A binder for this site on the energy transducer TonB from Prevotellaceae has to satisfy several kinds of chemistry at once. A helix presents exposed hydrophobic side chains, the neighboring strands offer backbone groups for hydrogen bonding, and both acidic and basic residues lie around them. The problem is to cover the nonpolar surface without leaving polar groups buried and unpaired.

The target sequence: MSERLYKRKLDENAFSEKIEEENVNGKEINKEEDVFDVVEEMPLFPEGISALFEYVSKSIQYPEAAKMKEVQGRVIVTFIVEKDGSISNAKVVKSVEPSLDEEALRVVSTMPKWVPGKQCGEPVRVKYTLPVTFRL

The starting design, a 63-residue minibinder that meets the site with two helices: MSLKEIKAILERLLNFYNMEIEVLISAGMKHSKEFKEKMQIYDDLEDAMMEVIKLEKEEAAAQ

The predicted pose of the binder on its target:
Amino acid sequence: MSERLYKRKLDENAFSEKIEEENVNGKEINKEEDVFDVVEEMPLFPEGISALFEYVSKSIQYPEAAKMKEVQGRVIVTFIVEKDGSISNAKVVKSVEPSLDEEALRVVSTMPKWVPGKQCGEPVRVKYTLPVTFRL
Amino acid sequence: MSLKEIKAILERLLNFYNMEIEVLISAGMKHSKEFKEKMQIYDDLEDAMMEVIKLEKEEAAAQ
């Protein structure tokens, strides 16, 4: 686990712990929960990455317009795996073509709940990157 | 080496490169040479995994 990520989490907790008795008056207190990139236990699709690949492969409905043009490529999507394992905030971070991008987002939106990521034994919000491959 | 052993190796490698890609994207490096090289490795590993999954299913169906 990255010492920087651990230190940042601890600093926030230590800050909250040090000011809990006088706190939440801080106008700088971020009411949005932090989203981590790398944690001690990364989030996991149910039954692992091989199951994720099977799910994606079975879920893709190749858009007809893209199929007719023989457009292929890898759309890269990021999303947040929430503390309860639900998926939120899905975004395309590397585009191929609008119809493929839209299909990649649809596939992500239909996933079951993941096993959430954990930092110091606590479920946390973690950003996950998923390359979605479109190949004919 | 068995299909299960190959699959386990691929899972470890895919998880590792997925994390590397995540870090590079978060660092704003999705257009870097390093990112492109790691994405190609990830893509090759994904292809290998899909082939292993296919072979596992064929083996199970034959039993």

All structures and changes in binding described here come from computation, not measurement. Each candidate is made from the best design so far, called the baseline, and compared with it.

## Candidate 1: position 46

Mutating glutamate 46 to lysine gives a large predicted loss. In the binder's second helix, Glu46 lies against target Phe53 and hydrogen-bonds to target Thr133. With lysine, the binder cannot be placed reliably. The reversed charge may be unwelcome on a helix that faces target arginines.

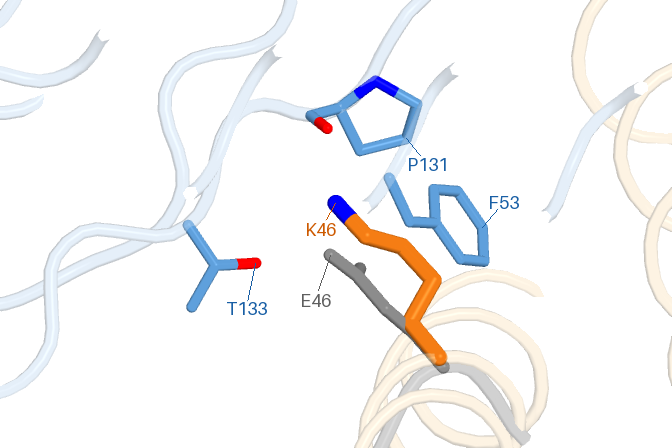
Glutamate 46 to lysine, overlaid on the baseline pose, with the old side chain gray, the new one orange, and target Phe53, Pro131 and Thr133 blue. Here and below, any dashes link polar atoms that lie close in one sampled model; the text follows the consensus of the predictions, so the two can differ.

## Candidate 2: positions 11, 35 and 53

Together, glutamate 11 to tryptophan, phenylalanine 35 to aspartate and isoleucine 53 to leucine bring a large predicted loss. The original residues touch target Ile49, Ile76 and Ser50, respectively, and the candidate has no dependable binding geometry. Putting a charge beside Ile76 is plausibly costly, but the mutations cannot be judged separately.

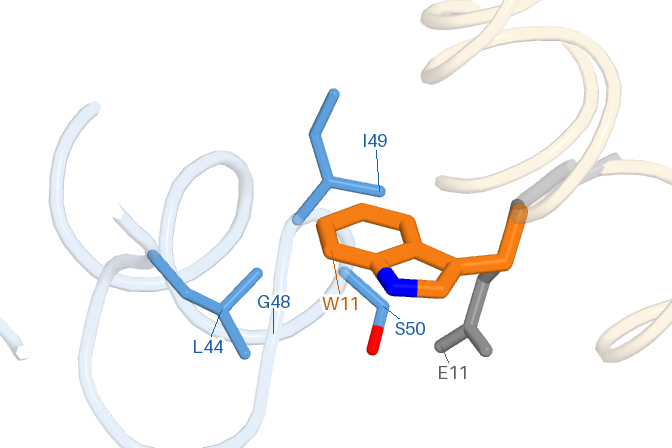
Glutamate 11 to tryptophan, overlaid on the baseline pose near target Ile49 and Ser50.

## Candidate 3: position 14

A large loss is predicted for leucine 14 to arginine. From the first helix, Leu14 rests against target Ile49 and Phe53. Arginine yields no convincing complex, probably because this nonpolar patch cannot compensate a charge for the water it gives up.

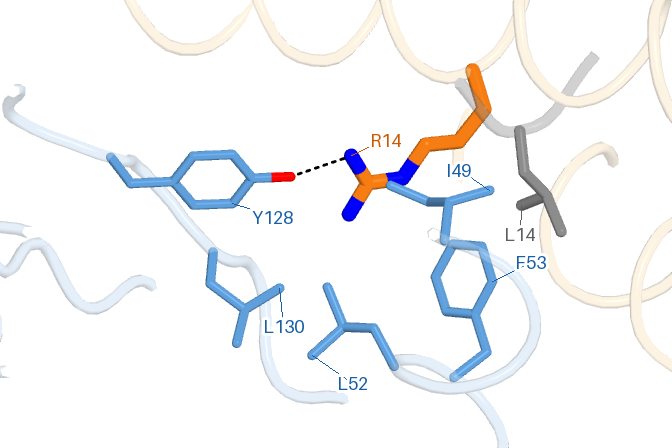
Leucine 14 to arginine, with target Ile49, Phe53 and Tyr128.

## Candidate 4: position 57

Changing lysine 57 to tyrosine produces a large predicted loss. Lys57, late in the second helix, forms a salt bridge with target Glu54, whereas tyrosine finds no lasting partner. The ion pair appears to be worth more than any repulsion from nearby target Lys58.

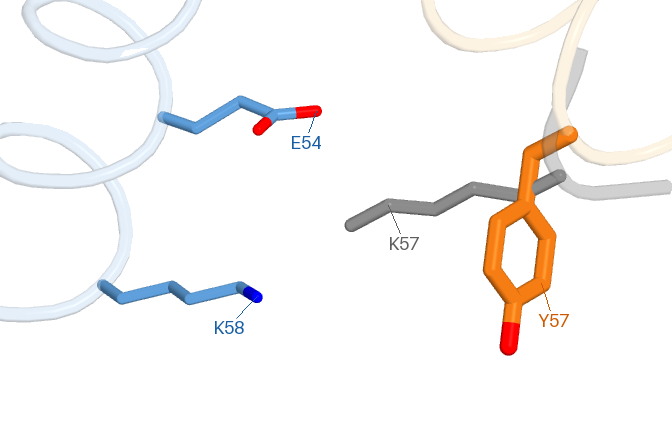
Lysine 57 to tyrosine, with target Glu54 and Lys58.

## Candidate 5: positions 14, 18 and 25

Combining leucine 14 to isoleucine, asparagine 18 to histidine and isoleucine 25 to valine yields a predicted gain, and all three first-helix mutations enter the baseline. Ile14 still covers target Ile49 and Phe53. His18, like asparagine, touches target Tyr128 and hydrogen-bonds to the backbone of target Thr129, a residue that the shorter Val25 only grazes.

Elsewhere, binder Glu22 no longer sits close to the like charge of target Asp37. Binder Ser26 loses its hydrogen bond to target Lys127, and binder Lys30 trades a backbone hydrogen bond with target Val93 for simple contact. Reduced repulsion may contribute, but no single mutation can be credited.

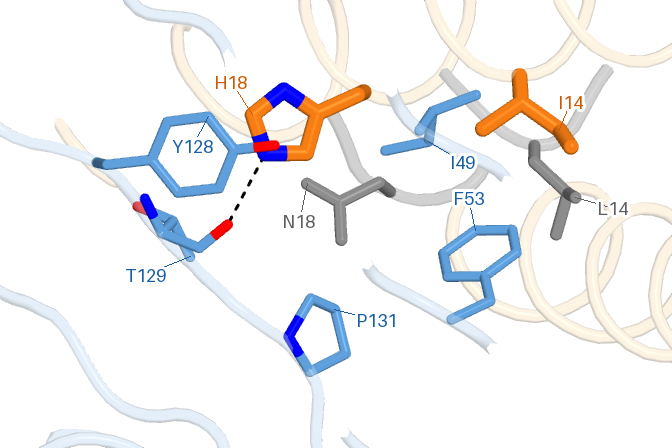
Asparagine 18 to histidine and leucine 14 to isoleucine, with target Ile49, Phe53, Tyr128 and Thr129.

## Candidate 6: position 15

Asparagine 15 to serine leaves predicted binding about the same and is not kept. Asn15, on the first helix, only brushes target Ile49, so little is given up when serine makes no persistent contact.

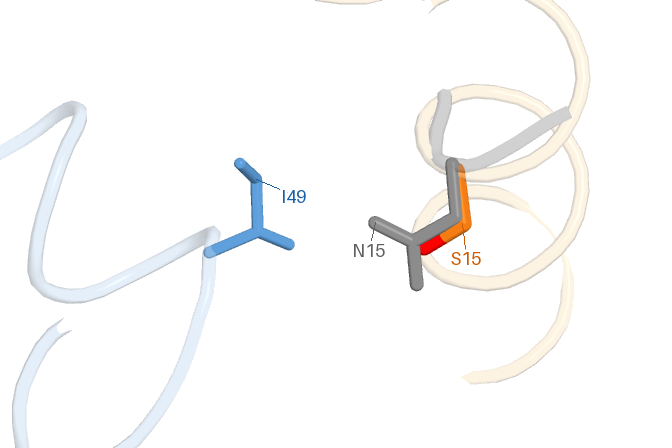
Asparagine 15 to serine, with target Ile49.

## Candidate 7: position 18

Histidine 18 to phenylalanine causes a large predicted loss. The new ring reaches beyond target Tyr128 to Ile49, Phe53, Leu130 and Pro131, but it cannot hydrogen-bond to the target's Thr129 backbone. Binder Glu22 also loses its hydrogen bonds to Thr129. Broader nonpolar contact, even with small additions elsewhere, apparently fails to repay the lost polar pairing.

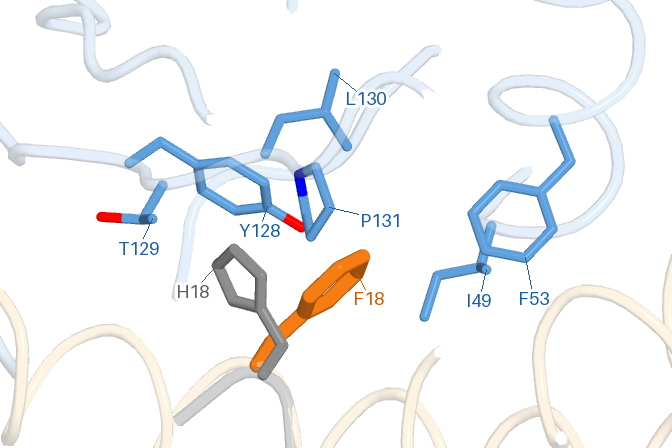
Histidine 18 to phenylalanine, with the baseline binder overlaid on the new pose near target Phe53, Tyr128 and Thr129.

## Candidate 8: position 18

For histidine 18 to tyrosine, the prediction is a large loss. Tyrosine preserves the contact with target Tyr128 and the bond to the target's Thr129 backbone. Binder Glu22, however, loses its own hold on both and again approaches target Asp37. Phenylalanine and tyrosine each disturb Glu22, which suggests that rings larger than histidine's fit at a neighbor's expense.

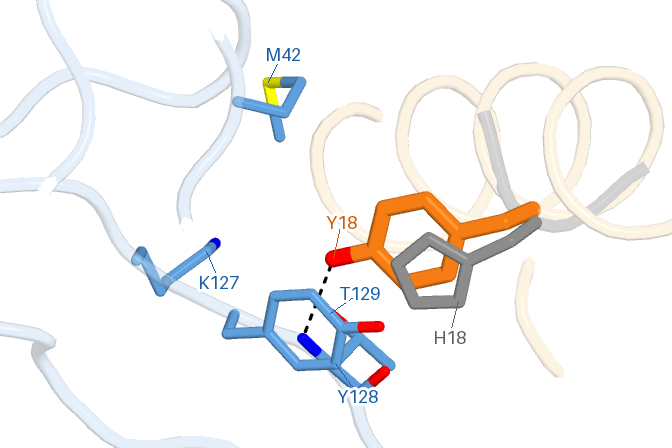
Histidine 18 to tyrosine, with target Tyr128 and Thr129.

## Candidate 9: positions 11, 22 and 53

Glutamate 11 to glutamine, glutamate 22 to arginine and isoleucine 53 to aspartate jointly incur a large predicted loss. In the baseline, these positions touch target Ile49, hydrogen-bond to target Thr129 and touch target Ser50, respectively. No reliable arrangement emerges for the candidate, so the cause remains unresolved.

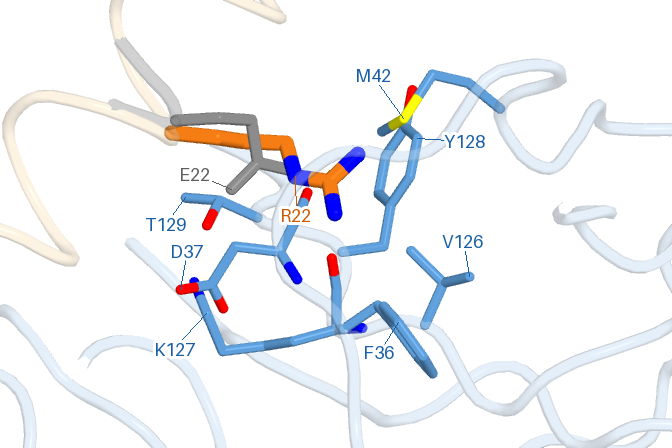
Glutamate 22 to arginine, overlaid on the baseline pose near target Asp37, Tyr128 and Thr129.

## Candidate 10: position 27

With alanine 27 to lysine, predicted binding is essentially unchanged, and the baseline stands. Neither residue engages the target steadily from this first-helix position. Neighboring Ser26 loses its hydrogen bond to target Asp37 at no evident cost.

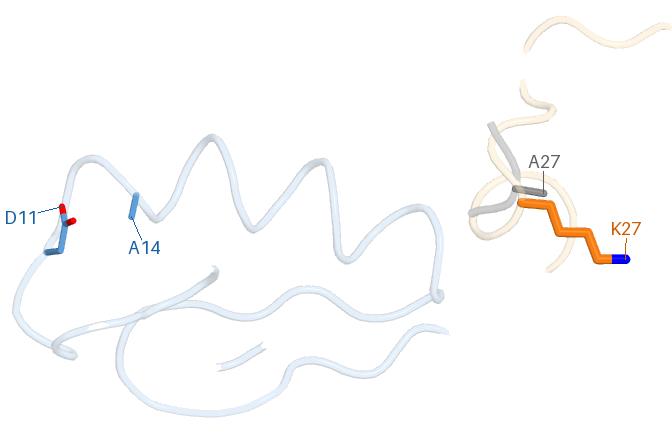
Alanine 27 to lysine, with target Asp11 and Ala14.

## Candidate 11: position 39

Methionine 39 to leucine is predicted to be neutral and is not adopted. Leucine maintains the second helix's contacts with target Arg74 and Pro131 and adds target Ile76. Either hydrophobic side chain seems adequate here.

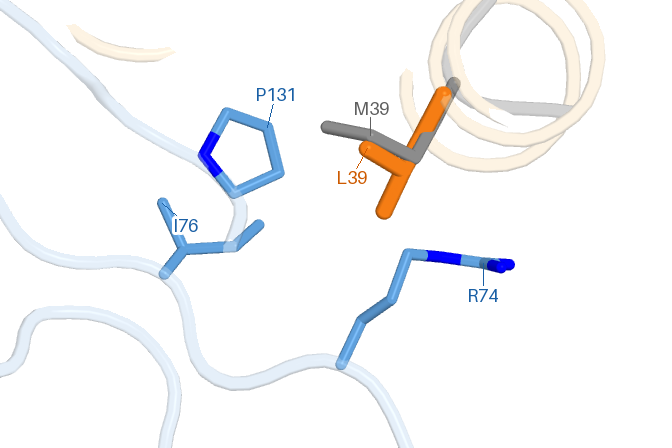
Methionine 39 to leucine, with target Arg74, Ile76 and Pro131.

## Candidate 12: positions 11, 26 and 49

The combination of glutamate 11 to arginine, serine 26 to glycine and methionine 49 to glutamine leads to a large predicted loss. Beforehand, Glu11 touches target Ile49, Ser26 bonds to target Asp37, and Met49 covers target Ser50 and Phe53. Afterward, the binder's placement is uncertain. Glycine may loosen the helix and glutamine may suit Phe53 poorly, but neither effect is isolated.

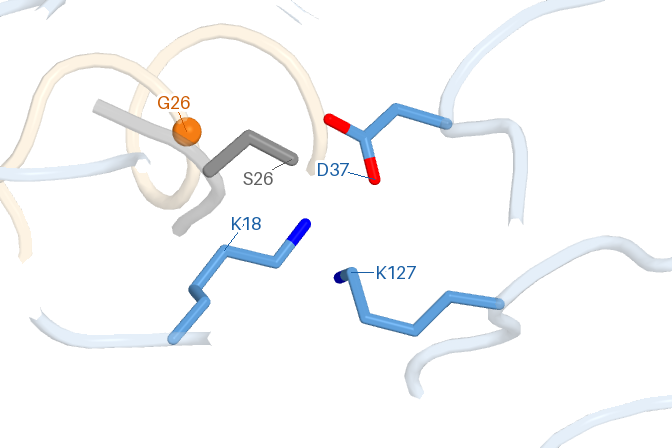
Serine 26 to glycine, overlaid on the baseline pose near target Asp37 and Lys127.

## Candidate 13: position 27

Alanine 27 to valine makes no appreciable predicted difference, so alanine stays. Valine likewise has no stable target contact, and the bond between binder Ser26 and target Asp37 again disappears, suggesting that it is dispensable.

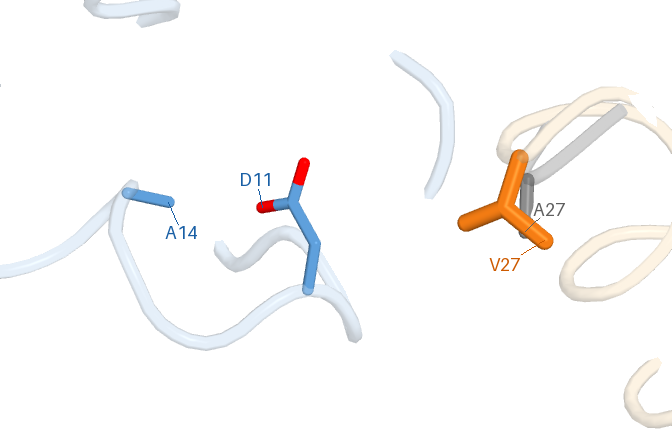
Alanine 27 to valine, with target Asp11 and Ala14.

## Candidate 14: positions 15, 22 and 30

Asparagine 15 to threonine, glutamate 22 to arginine and lysine 30 to arginine add up to a large predicted loss. Thr15 has no steady partner, while Arg30, in the binder's loop, adds a hydrogen bond to the backbone of target Val93. Arg22 bonds to the backbone of target Asp37 but gives up glutamate's hydrogen bonds to target Thr129 and its contact with target Tyr128. That exchange is a plausible cause, though the other mutations may share in it.

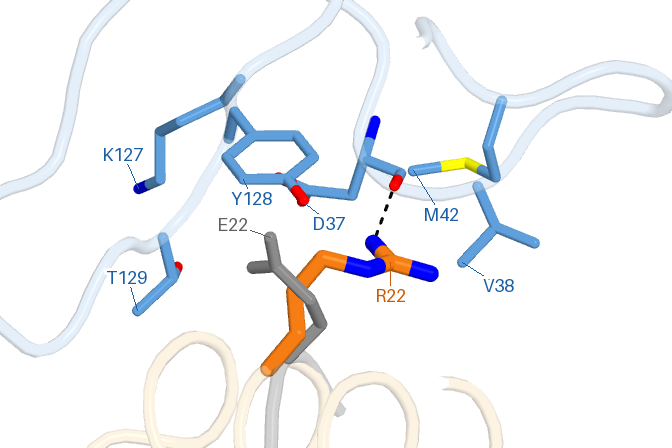
Glutamate 22 to arginine, with target Asp37, Tyr128 and Thr129.

## Candidate 15: position 22

Glutamate 22 to histidine brings a predicted gain and joins the baseline. Histidine retains contact with target Tyr128 and a hydrogen bond to target Thr129. It gives up the bond to that residue's backbone but bonds to the backbones of target Asp37 and Lys127, while binder Val25 settles against Thr129. A compact, largely neutral ring can probably link these groups without bringing negative charge near Asp37 or, as arginine does, abandoning hydrogen bonding to Thr129.

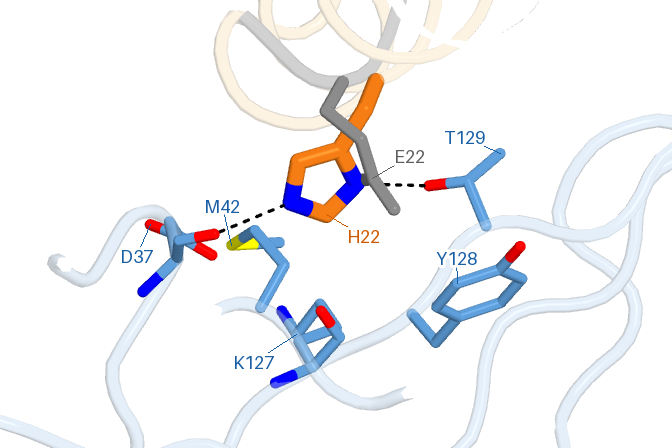
Glutamate 22 to histidine, with target Asp37, Lys127, Tyr128 and Thr129.

## Candidate 16: position 15

After mutation of asparagine 15 to histidine, predicted binding holds level, and asparagine is retained. The marginal contact with target Ile49 vanishes, and binder Lys30 picks up target Lys94. As with serine, position 15 appears peripheral.

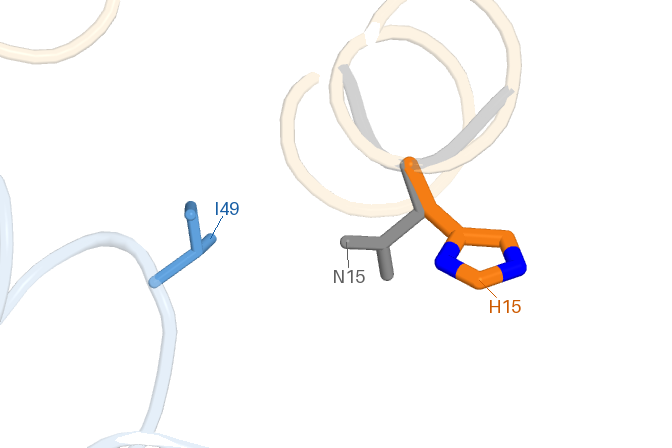
Asparagine 15 to histidine, with target Ile49.

## Candidate 17: position 43

Aspartate 43 to glutamate gives neither a clear predicted gain nor a loss, and is not carried forward. From the second helix, both acids form salt bridges with target Arg74 and Arg135. These flexible partners presumably accommodate the extra length.

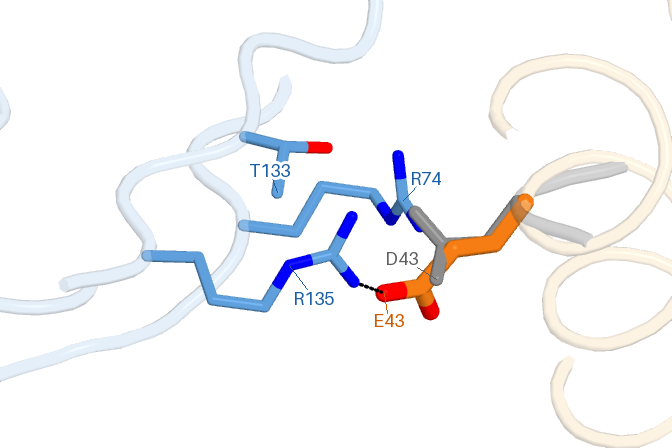
Aspartate 43 to glutamate, with target Arg74, Thr133 and Arg135.

## What the site asks of a binder

The best design is candidate 15, with a large predicted gain over the start and a confidently modelled interface. It differs from the start by Ile14, His18, His22 and Val25.

Its sequence: MSLKEIKAILERLINFYHMEIHVLVSAGMKHSKEFKEKMQIYDDLEDAMMEVIKLEKEEAAAQ

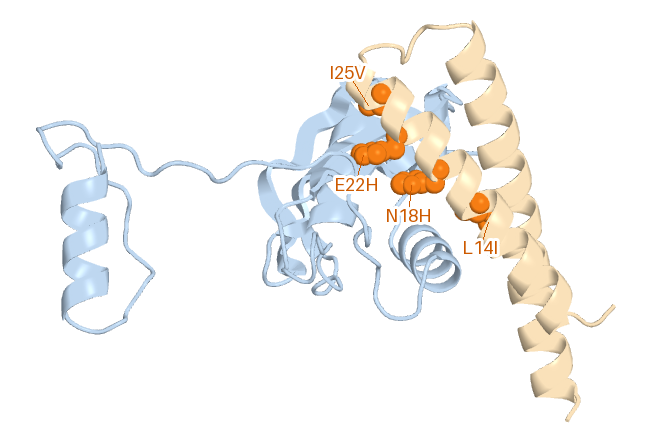
The final complex, with the target pale blue, the binder pale orange and the side chains that differ from the start as orange spheres.

On the binder's first helix, the predictions favor an aliphatic residue at 14 against target Ile49 and Phe53, and compact hydrogen-bonding residues at 18 and 22 along the target strand from Lys127 to Thr129. Histidine suits both positions, although its benefit is isolated only at 22.

On the second helix, the favored design keeps hydrophobic or aromatic side chains at 35, 39, 42, 49 and 50 over target Phe53, Ile76 and Pro131, though most are not varied alone. Acids at 43 and 47 meet the target's arginines, and lysine at 57 pairs with target Glu54.

The predictions disfavor arginine at binder position 14, lysine at 46, larger aromatic rings at 18 and tyrosine at 57, while positions 15 and 27 tolerate the single mutations tried. Along the target strand, they favor preserving hydrogen bonds over simply covering more surface.